Scientist: The target is a DUF1398 domain-containing protein from Thiotrichales, with this sequence: MDQTLIQQVSNATLAGTMSFPEVVGHLLKAGVDFYYVDYLTRQKTFYHHTDESVTTTIHYVDLPSVPAQLDKVNLKAIILDSQVNHQTYEAFTRRAMQAGTVGYFAFLTGRRVVYWGRDGESHIEYFPD

The starting design is a 64-residue minibinder: DAEEKAKNMSLEELKDVLSLNPYAKEILERVLANGPKSDEELREKAAIIYEAFAEVLEELEKQQ

Predicted complex (target, then binder):
């Protein structure tokens, strides 16, 4: 498992210097099947198909509290806004947390992202065909 | 379908319909504030917004 590449991809995501499609491409080449972004612990964990994992940190400070309810309509709009307009990953993170998101799974081989709220509510974004 | 319908809409039609939903409107306003490179880029982004909100926007159009 290429830990150096995964750390570089994670850093580029946090800095806003790599697009999500580029992130997906690099991680798939590294053998990552899926990863979890945990906004509450401020960690990202990348899971390789051989059961190995790499954990990286989210270094943002003063992240907002996550409300009790997942506002799925607002979250969908925030995700779309990020896709249509340039948004730093930090700005997206703050907005997603304020909309009730505690974290998300990116299933690279499963071709979907699952965002989660405190009560287990979820919103699924499928990769384009 | 919504993707095909959006491809056939003019920029002015897209602007009008997107204004009916507060989320779609806000996203479009941000596109405009970012300064799209051309009317074609603006139209393409407006069409993407329409596709994402199509079900809600089609219902609101019926109320016109």
């Amino acid at each position: 498992m290429d830990q150096t590449l995964i750390q570089q991809v994670s850093n580029a995501t946090l800095a806003g210097t790599m697009s999500f499609p580029e992130v997906v491409g690099h991680l798939l080449k590294a053998g990552v099947d899926f990863y979890y972004v945990d906004y509450l612990t401020r960690q990202k964990t990348f899971y390789h198909h051989t059961d190995e994992s790499v954990t990286t940190t989210i270094h943002y400070v003063d992240l907002p509290s996550v409300p009790a309810q997942l506002d799925k309509v607002n979250l969908k709009a925030i995700i779309l806004d990020s896709q249509v307009n340039h948004q730093t990953y930090e700005a997206f993170t703050r907005r997603a947390m304020q909309a009730g998101t505690v974290g998300y799974f990116a299933f690279l081989t499963g071709r979907r992202v699952v965002y989660w709220g405190r009560d287990g509510e979820s919103h699924i974004e499928y990769f384009p065909d | 379908d919504a993707e095909e319908k959006a491809k056939n809409m003019s920029l002015e039609e897209l602007k009008d319909v997107l204004s009916l939903n507060p989320y779609a409107k806000e996203i479009l306003e941000r596109v405009l504030a970012n300064g799209p490179k051309s009317d074609e880029e603006l139209r393409e982004k407006a069409a993407i917004i329409y596709e994402a909100f199509a079900e809600v926007l089609e219902e609101l159009e019926k109320q016109q």

How does it sit on the target?

Colleague: All the structures and outcomes here are computed predictions, untested by experiment. The binder's third and fourth helices lie against the target's Val73 to Asn85 stretch. From helix 3, Tyr23 covers target Val73, Asn74 and Ala77, while Ile27 meets Ala77, Leu80, Asp81 and Val84. Binder Arg30 forms a salt bridge with target Asp81, and Asn34 hydrogen-bonds to target Asn85. From helix 4, Lys45, Ile48, Ile49, Ala52 and Phe53 gather around target Leu80 and Val84.

Scientist: With that as the reference, what does Y23M/N34Y/A52I/F53L do?

Colleague: Predicted binding is greatly reduced, and the design has no reliable placement. It gives up both aromatic rings around target Ala77, replaces the amide that bonds to Asn85, and adds bulk beside Leu80. Any of these could be responsible.

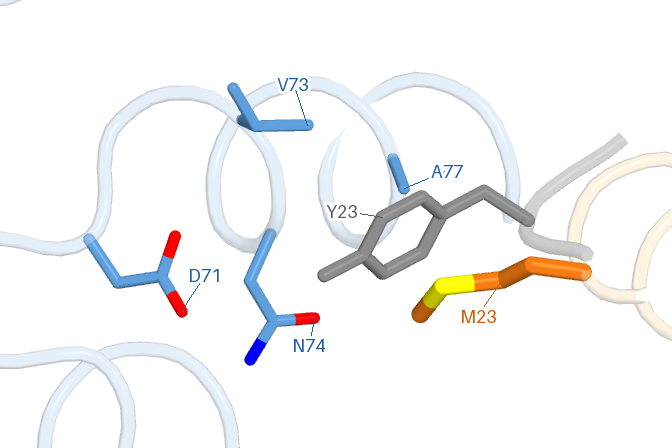
Y23M is overlaid on the earlier pose near target Val73, Asn74 and Ala77, with the old side chain gray, the new one orange and target residues blue. In every panel, a dashed line is a polar contact in that particular model; some don't hold up in repeat predictions, and the text doesn't count them.

Scientist: What about N21M/I48K?

Colleague: It outperforms the start in silico and becomes the reference. Binder Ile48 touched target Val84, whereas Lys48 lies against both Leu80 and Val84, plausibly using the hydrocarbon part of its long side chain. In a binder loop, Met21 grazes target Val73, where Asn21 had no lasting contact. Binder Phe53 also gains contact with target Lys76. Either substitution could supply the benefit.

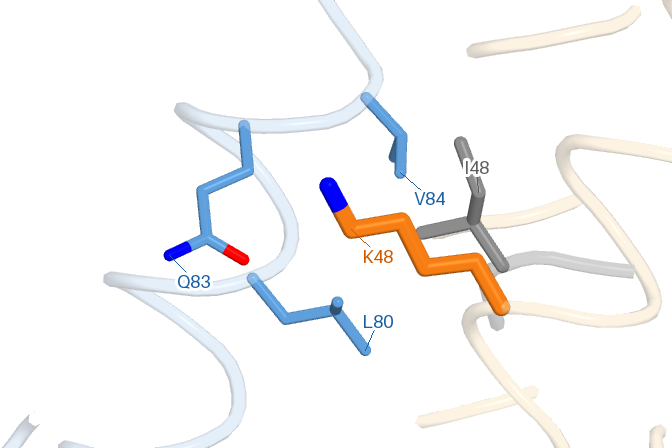
I48K is shown with target Leu80, Gln83 and Val84.

Scientist: How does Y23M/I27L/K45E/A52Y fare?

Colleague: It is far inferior by the score, with a binding geometry too uncertain to read. In the reference, binder Ile27 sits centrally on the target helix, and Lys45 hydrogen-bonds to the backbone of target Val84. Leucine has a different shape, and a glutamate side chain cannot donate that bond, but the other two substitutions may matter too.

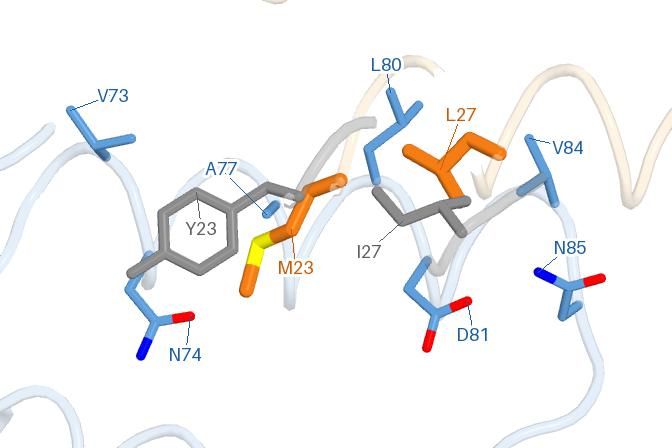
I27L and Y23M appear along the target stretch from Val73 to Asn85.

Scientist: And Y23L/R30Y/V31E/K48N?

Colleague: Predicted affinity decreases sharply, and no dependable pose emerges. The binder loses the ring over target Val73, the positive charge paired with Asp81, and the long side chain across Leu80 and Val84. With an acid also added near Asn85, the causes cannot be separated.

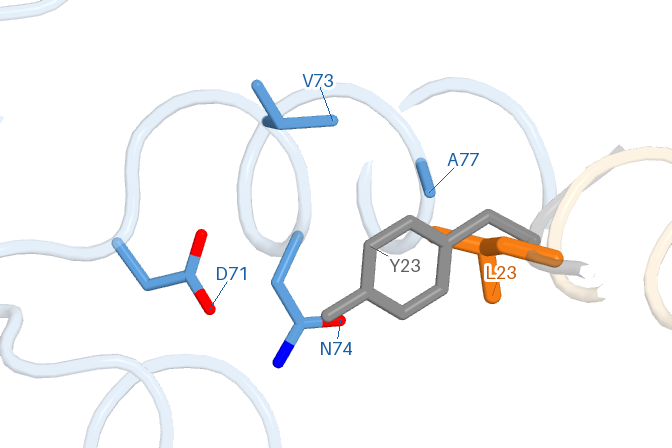
Y23L is laid onto the earlier pose beside target Val73, Asn74 and Ala77.

Scientist: What happens with I27V/I49V?

Colleague: The design underperforms badly in silico and cannot be placed with confidence. Both binder isoleucines touched target Leu80, and Ile27 also met Ala77 and Asp81. Valine is similarly branched and hydrophobic but one carbon smaller, so I infer that at least one of these positions needs the extra reach, for the interface or for the binder's own fold.

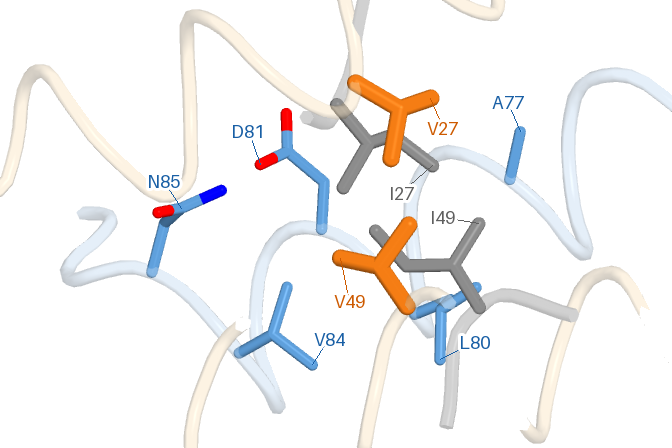
I27V and I49V are superimposed on the earlier pose around target Ala77, Leu80 and Val84.

Scientist: What does N34Y/F53R give?

Colleague: A large reduction in predicted binding, with the pose unresolved. Binder Phe53 rested on target Lys76, Ala77 and Leu80. Arginine would bring a positive charge to that largely nonpolar patch, next to a lysine, which seems unfavorable. Replacing binder Asn34 may also cost the hydrogen bond to target Asn85.

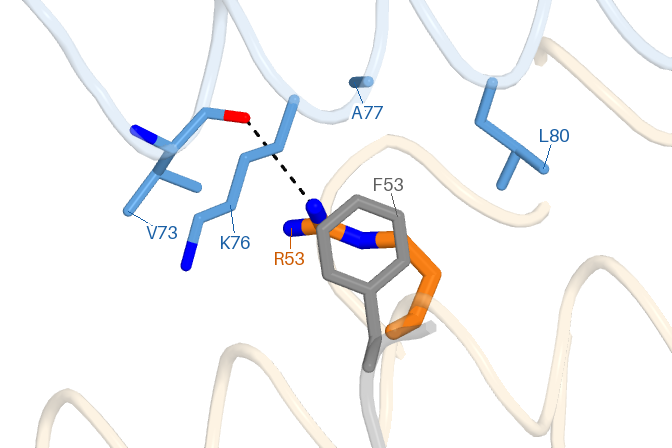
F53R is shown among target Val73, Lys76, Ala77 and Leu80.

Scientist: How about Y23M/A52Y?

Colleague: It is inferior to the reference by the score. Binder Met23 keeps the tyrosine's partners, target Val73, Asn74 and Ala77. Tyr52 contacts target Lys76, Leu80 and Glu125, hydrogen-bonding to the glutamate, but the backbone bond between Ala52 and Lys76 is gone. Binder Lys48 trades its contact with target Val84 for a hydrogen bond to Gln83. The new contacts apparently do not repay what is lost.

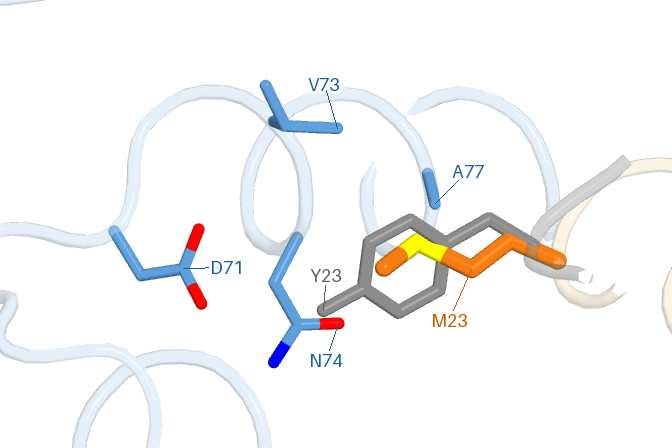
Y23M appears with target Asp71, Val73, Asn74 and Ala77.

Scientist: Where does E3K/K5F/I27R/V31I land?

Colleague: Far below the reference in predicted affinity, without a trustworthy pose. Binder Glu3 and Lys5 had no stable target contact, whereas Ile27 and Val31 both made backbone hydrogen bonds with target Asn85. A charged arginine against target Ala77 and Leu80 is my main suspect, although this design does not isolate it.

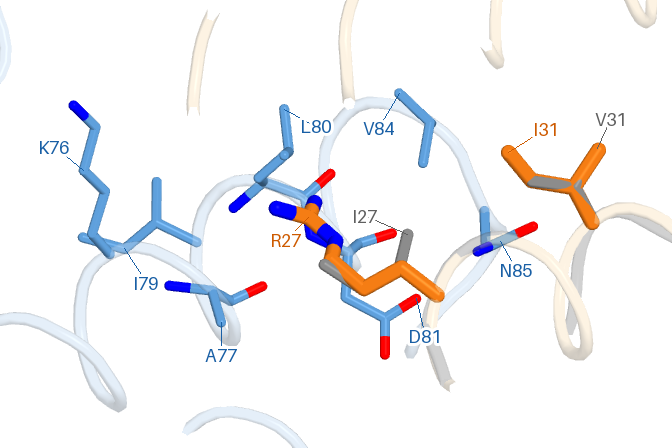
I27R and V31I are overlaid on the earlier pose near target Ala77, Leu80, Asp81 and Asn85.

Scientist: And K48E/A52P?

Colleague: Predicted binding is strongly reduced, and the placement is uncertain. Both positions lie in binder helix 4 and touched target Leu80. Proline lacks the backbone hydrogen that a helix uses, so it may distort this segment. Glutamate reverses the charge of Lys48 and offers less hydrocarbon to target Leu80 and Val84.

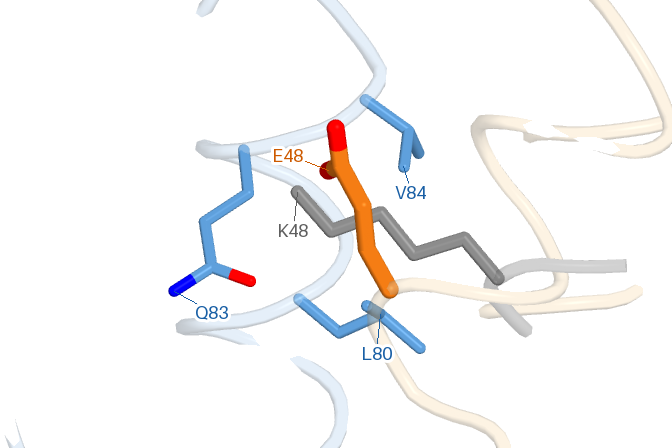
K48E is laid onto the earlier pose with target Leu80, Gln83 and Val84.

Scientist: What comes of V31H/N34L?

Colleague: It underperforms by a wide margin in silico, leaving no clear binding mode. Both original residues hydrogen-bonded with target Asn85, Val31 through a backbone bond. Leucine's side chain cannot hydrogen-bond, and histidine is larger and more polar than valine, so the pair may disrupt this end of the interface.

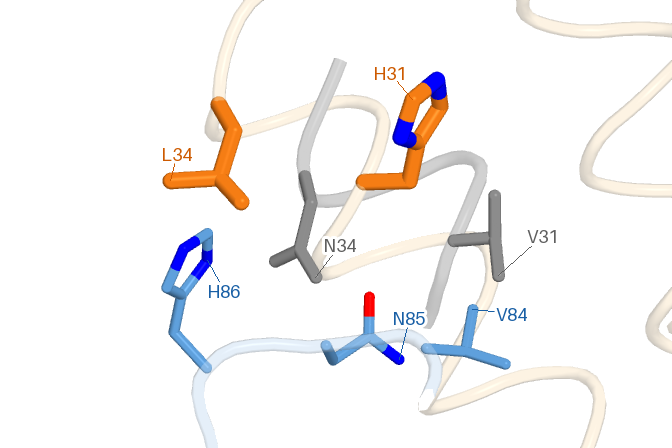
V31H and N34L are shown by target Val84, Asn85 and His86.

Scientist: What is the result for M21A/N34T?

Colleague: Predicted affinity decreases steeply, and there is no reliable complex to inspect. Binder Met21 only brushed target Val73, while Asn34 bonded to Asn85. Threonine is polar but shorter than asparagine, so it may fail to reach that partner. An effect of alanine on the binder loop remains possible.

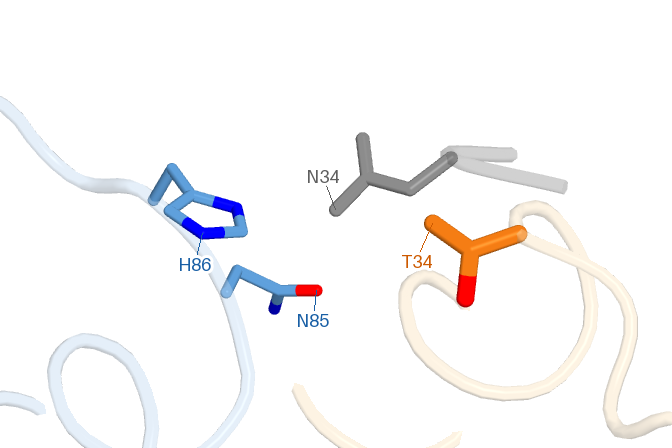
N34T appears beside target Asn85 and His86.

Scientist: How does R30Y/V31I compare?

Colleague: By the score it is much inferior, and its position on the target is unsettled. Tyrosine cannot reproduce the salt bridge from binder Arg30 to target Asp81. That looks more consequential than adding a carbon to binder Val31, though crowding near target Asn85 cannot be excluded.

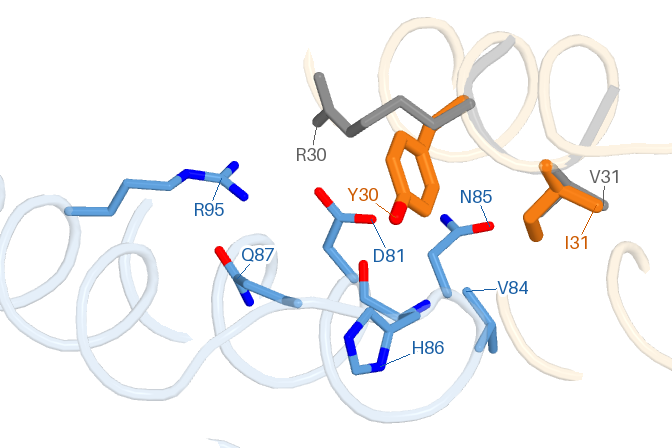
R30Y and V31I are superimposed on the earlier pose near target Asp81, Val84, Asn85 and Arg95.

Scientist: And Y23D/N34Q?

Colleague: Predicted binding is heavily reduced, with no credible pose. Aspartate puts a small charged group where a broad ring covered target Val73, Asn74 and Ala77. Glutamine retains the amide of binder Asn34 but extends it, possibly misaligning it with target Asn85.

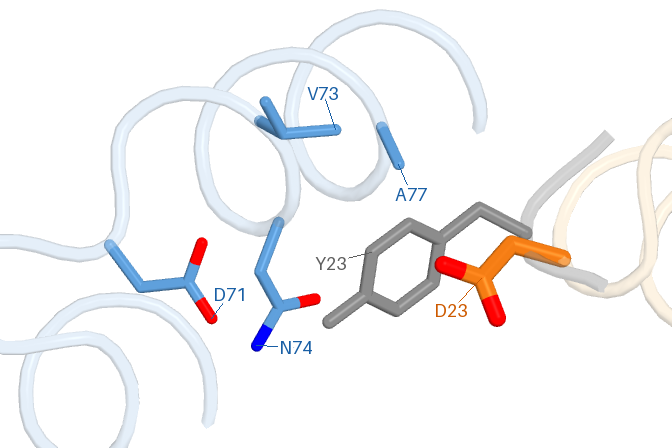
Y23D is overlaid on the earlier pose with target Asp71, Val73, Asn74 and Ala77.

Scientist: What does E3K/V56E do?

Colleague: Predicted affinity increases, making this the reference. Neither original residue held a target contact, and binder Lys3 still has none. Glu56 makes a glancing contact with target Lys76. Attraction between their opposite charges could help, but so slight a contact explains the gain only weakly.

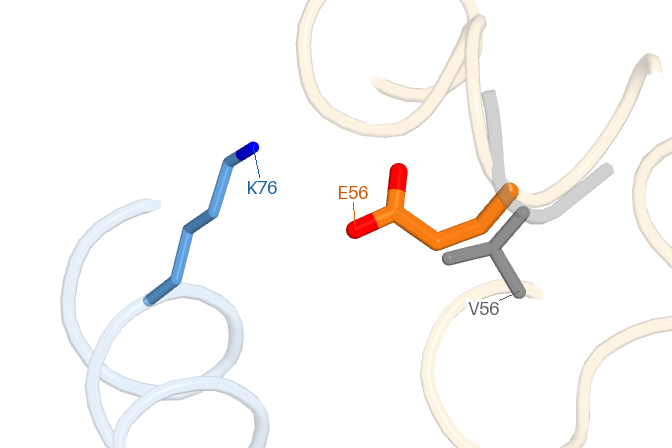
V56E is shown with target Lys76.

Scientist: What about D16E/A52V?

Colleague: This design is superior by the score, and both substitutions carry forward. Like alanine, binder Val52 has a backbone hydrogen bond with target Lys76 and rests against Leu80. Binder Glu56 now forms a salt bridge with Lys76, while position 16 still has no regular target partner. A modestly larger hydrophobic side chain may seat helix 4 better, though Glu16 could contribute indirectly.

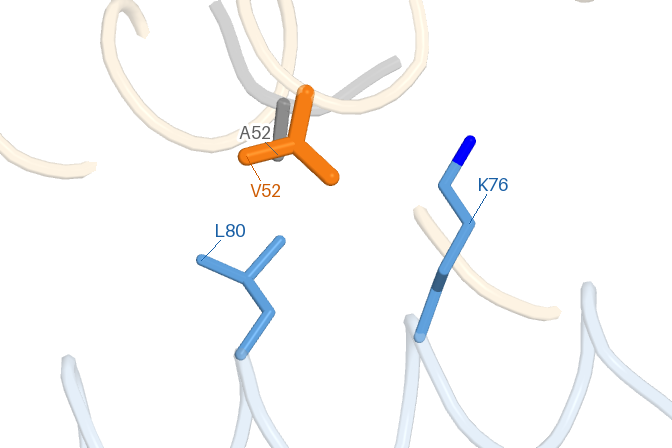
A52V appears next to target Lys76 and Leu80.

Scientist: How does D1S/L18A/R30K/L32I fare?

Colleague: Predicted binding is improved, and it takes over as the reference. Binder Lys30 keeps the salt bridge to target Asp81 without arginine's additional packing there, and remains near the like charge of target Arg95. Binder Val31 gains contact with target Val84. Positions 1, 18 and 32 have no persistent target contact before or after, so the source of the gain is unclear.

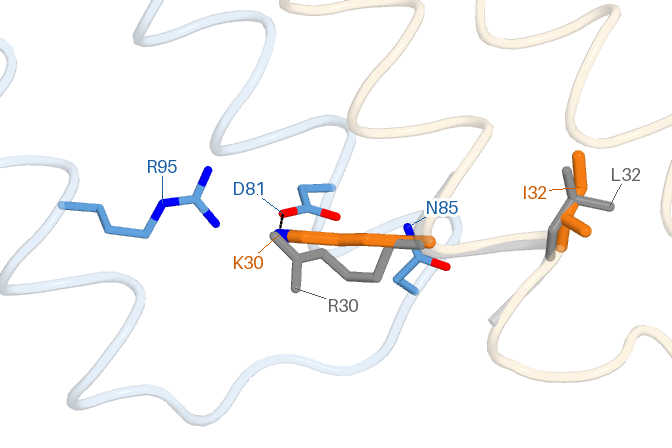
R30K and L32I are shown with target Asp81, Asn85 and Arg95.

Scientist: What happens with K30L/I49T?

Colleague: It greatly underperforms the reference in silico. Binder Leu30 leans on target Asn85, and the salt bridge to Asp81 disappears, as does the backbone hydrogen bond between binder Ile27 and Asn85. Thr49 still touches target Leu80, but is smaller and more polar than isoleucine. Both the lost charge pair and poorer hydrophobic cover may count.

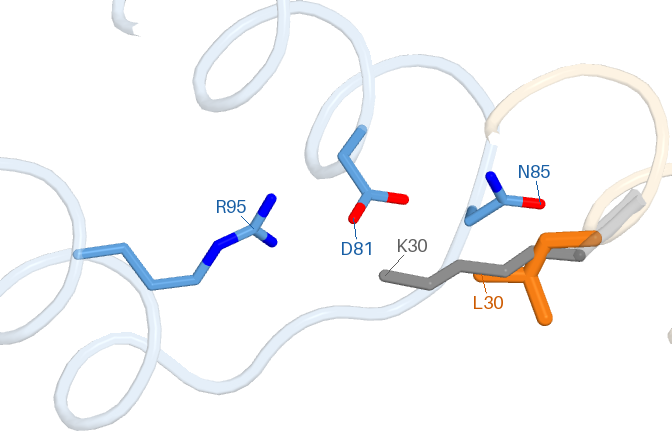
K30L appears near target Asp81, Asn85 and Arg95.

Scientist: And K30H/K48I?

Colleague: Predicted affinity decreases greatly, and no firm pose is found. Histidine is shorter than lysine and mostly neutral, making it a poor salt-bridge partner for target Asp81. Binder Ile48 replaces the lysine against target Leu80, but the starting design accommodates isoleucine there, so I suspect His30 more.

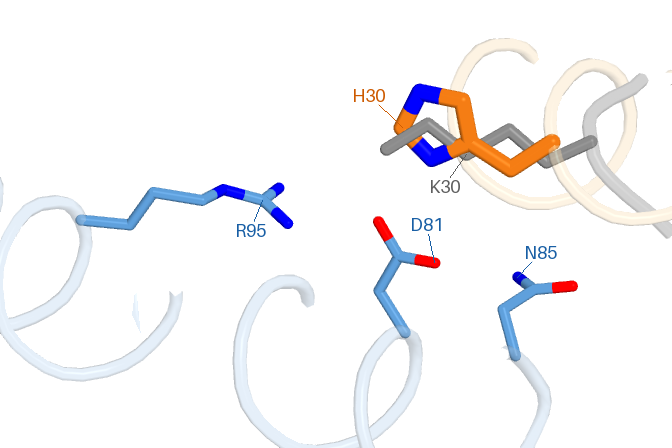
K30H is shown alongside target Asp81, Asn85 and Arg95.

Scientist: Which design is best overall?

Colleague: The one combining D1S/E3K/D16E/L18A/N21M/R30K/L32I/I48K/A52V/V56E. It far outperforms the start in silico, and its interface is confidently predicted. Its sequence is: SAKEKAKNMSLEELKEVASLMPYAKEILEKVIANGPKSDEELREKAAKIYEVFAEELEELEKQQ

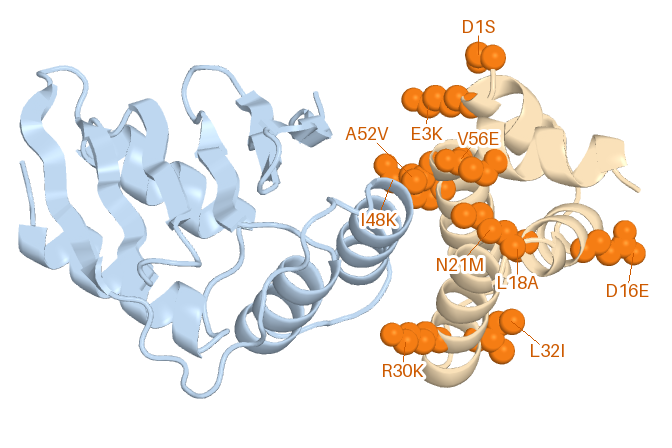
The whole final complex shows the target in pale blue and the binder in pale orange, with side chains that differ from the start as orange spheres.

Scientist: What does this target want from a binder?

Colleague: The predictions favor hydrophobic cover along target Val73, Ala77, Leu80 and Val84. The binder supplies it with aromatic rings at 23 and 53, isoleucines at 27 and 49, compact valines at 31 and 52, and the long side chain of Lys48. Around that core, they favor matched polar partners: a positive residue at 30 for target Asp81, glutamate at 56 for Lys76, asparagine at 34 for Asn85, and lysine at 45 for the backbone of Val84.

They disfavor designs that remove the charge at binder position 30, replace Tyr23 or Asn34, shorten the central isoleucines, put arginine at 27 or 53, or bring proline into helix 4. Because the substitutions all come in groups, each preference is an inference. Together they point to preserving the close nonpolar fit and the bonds to target Asn85, with complementary charges at the rim.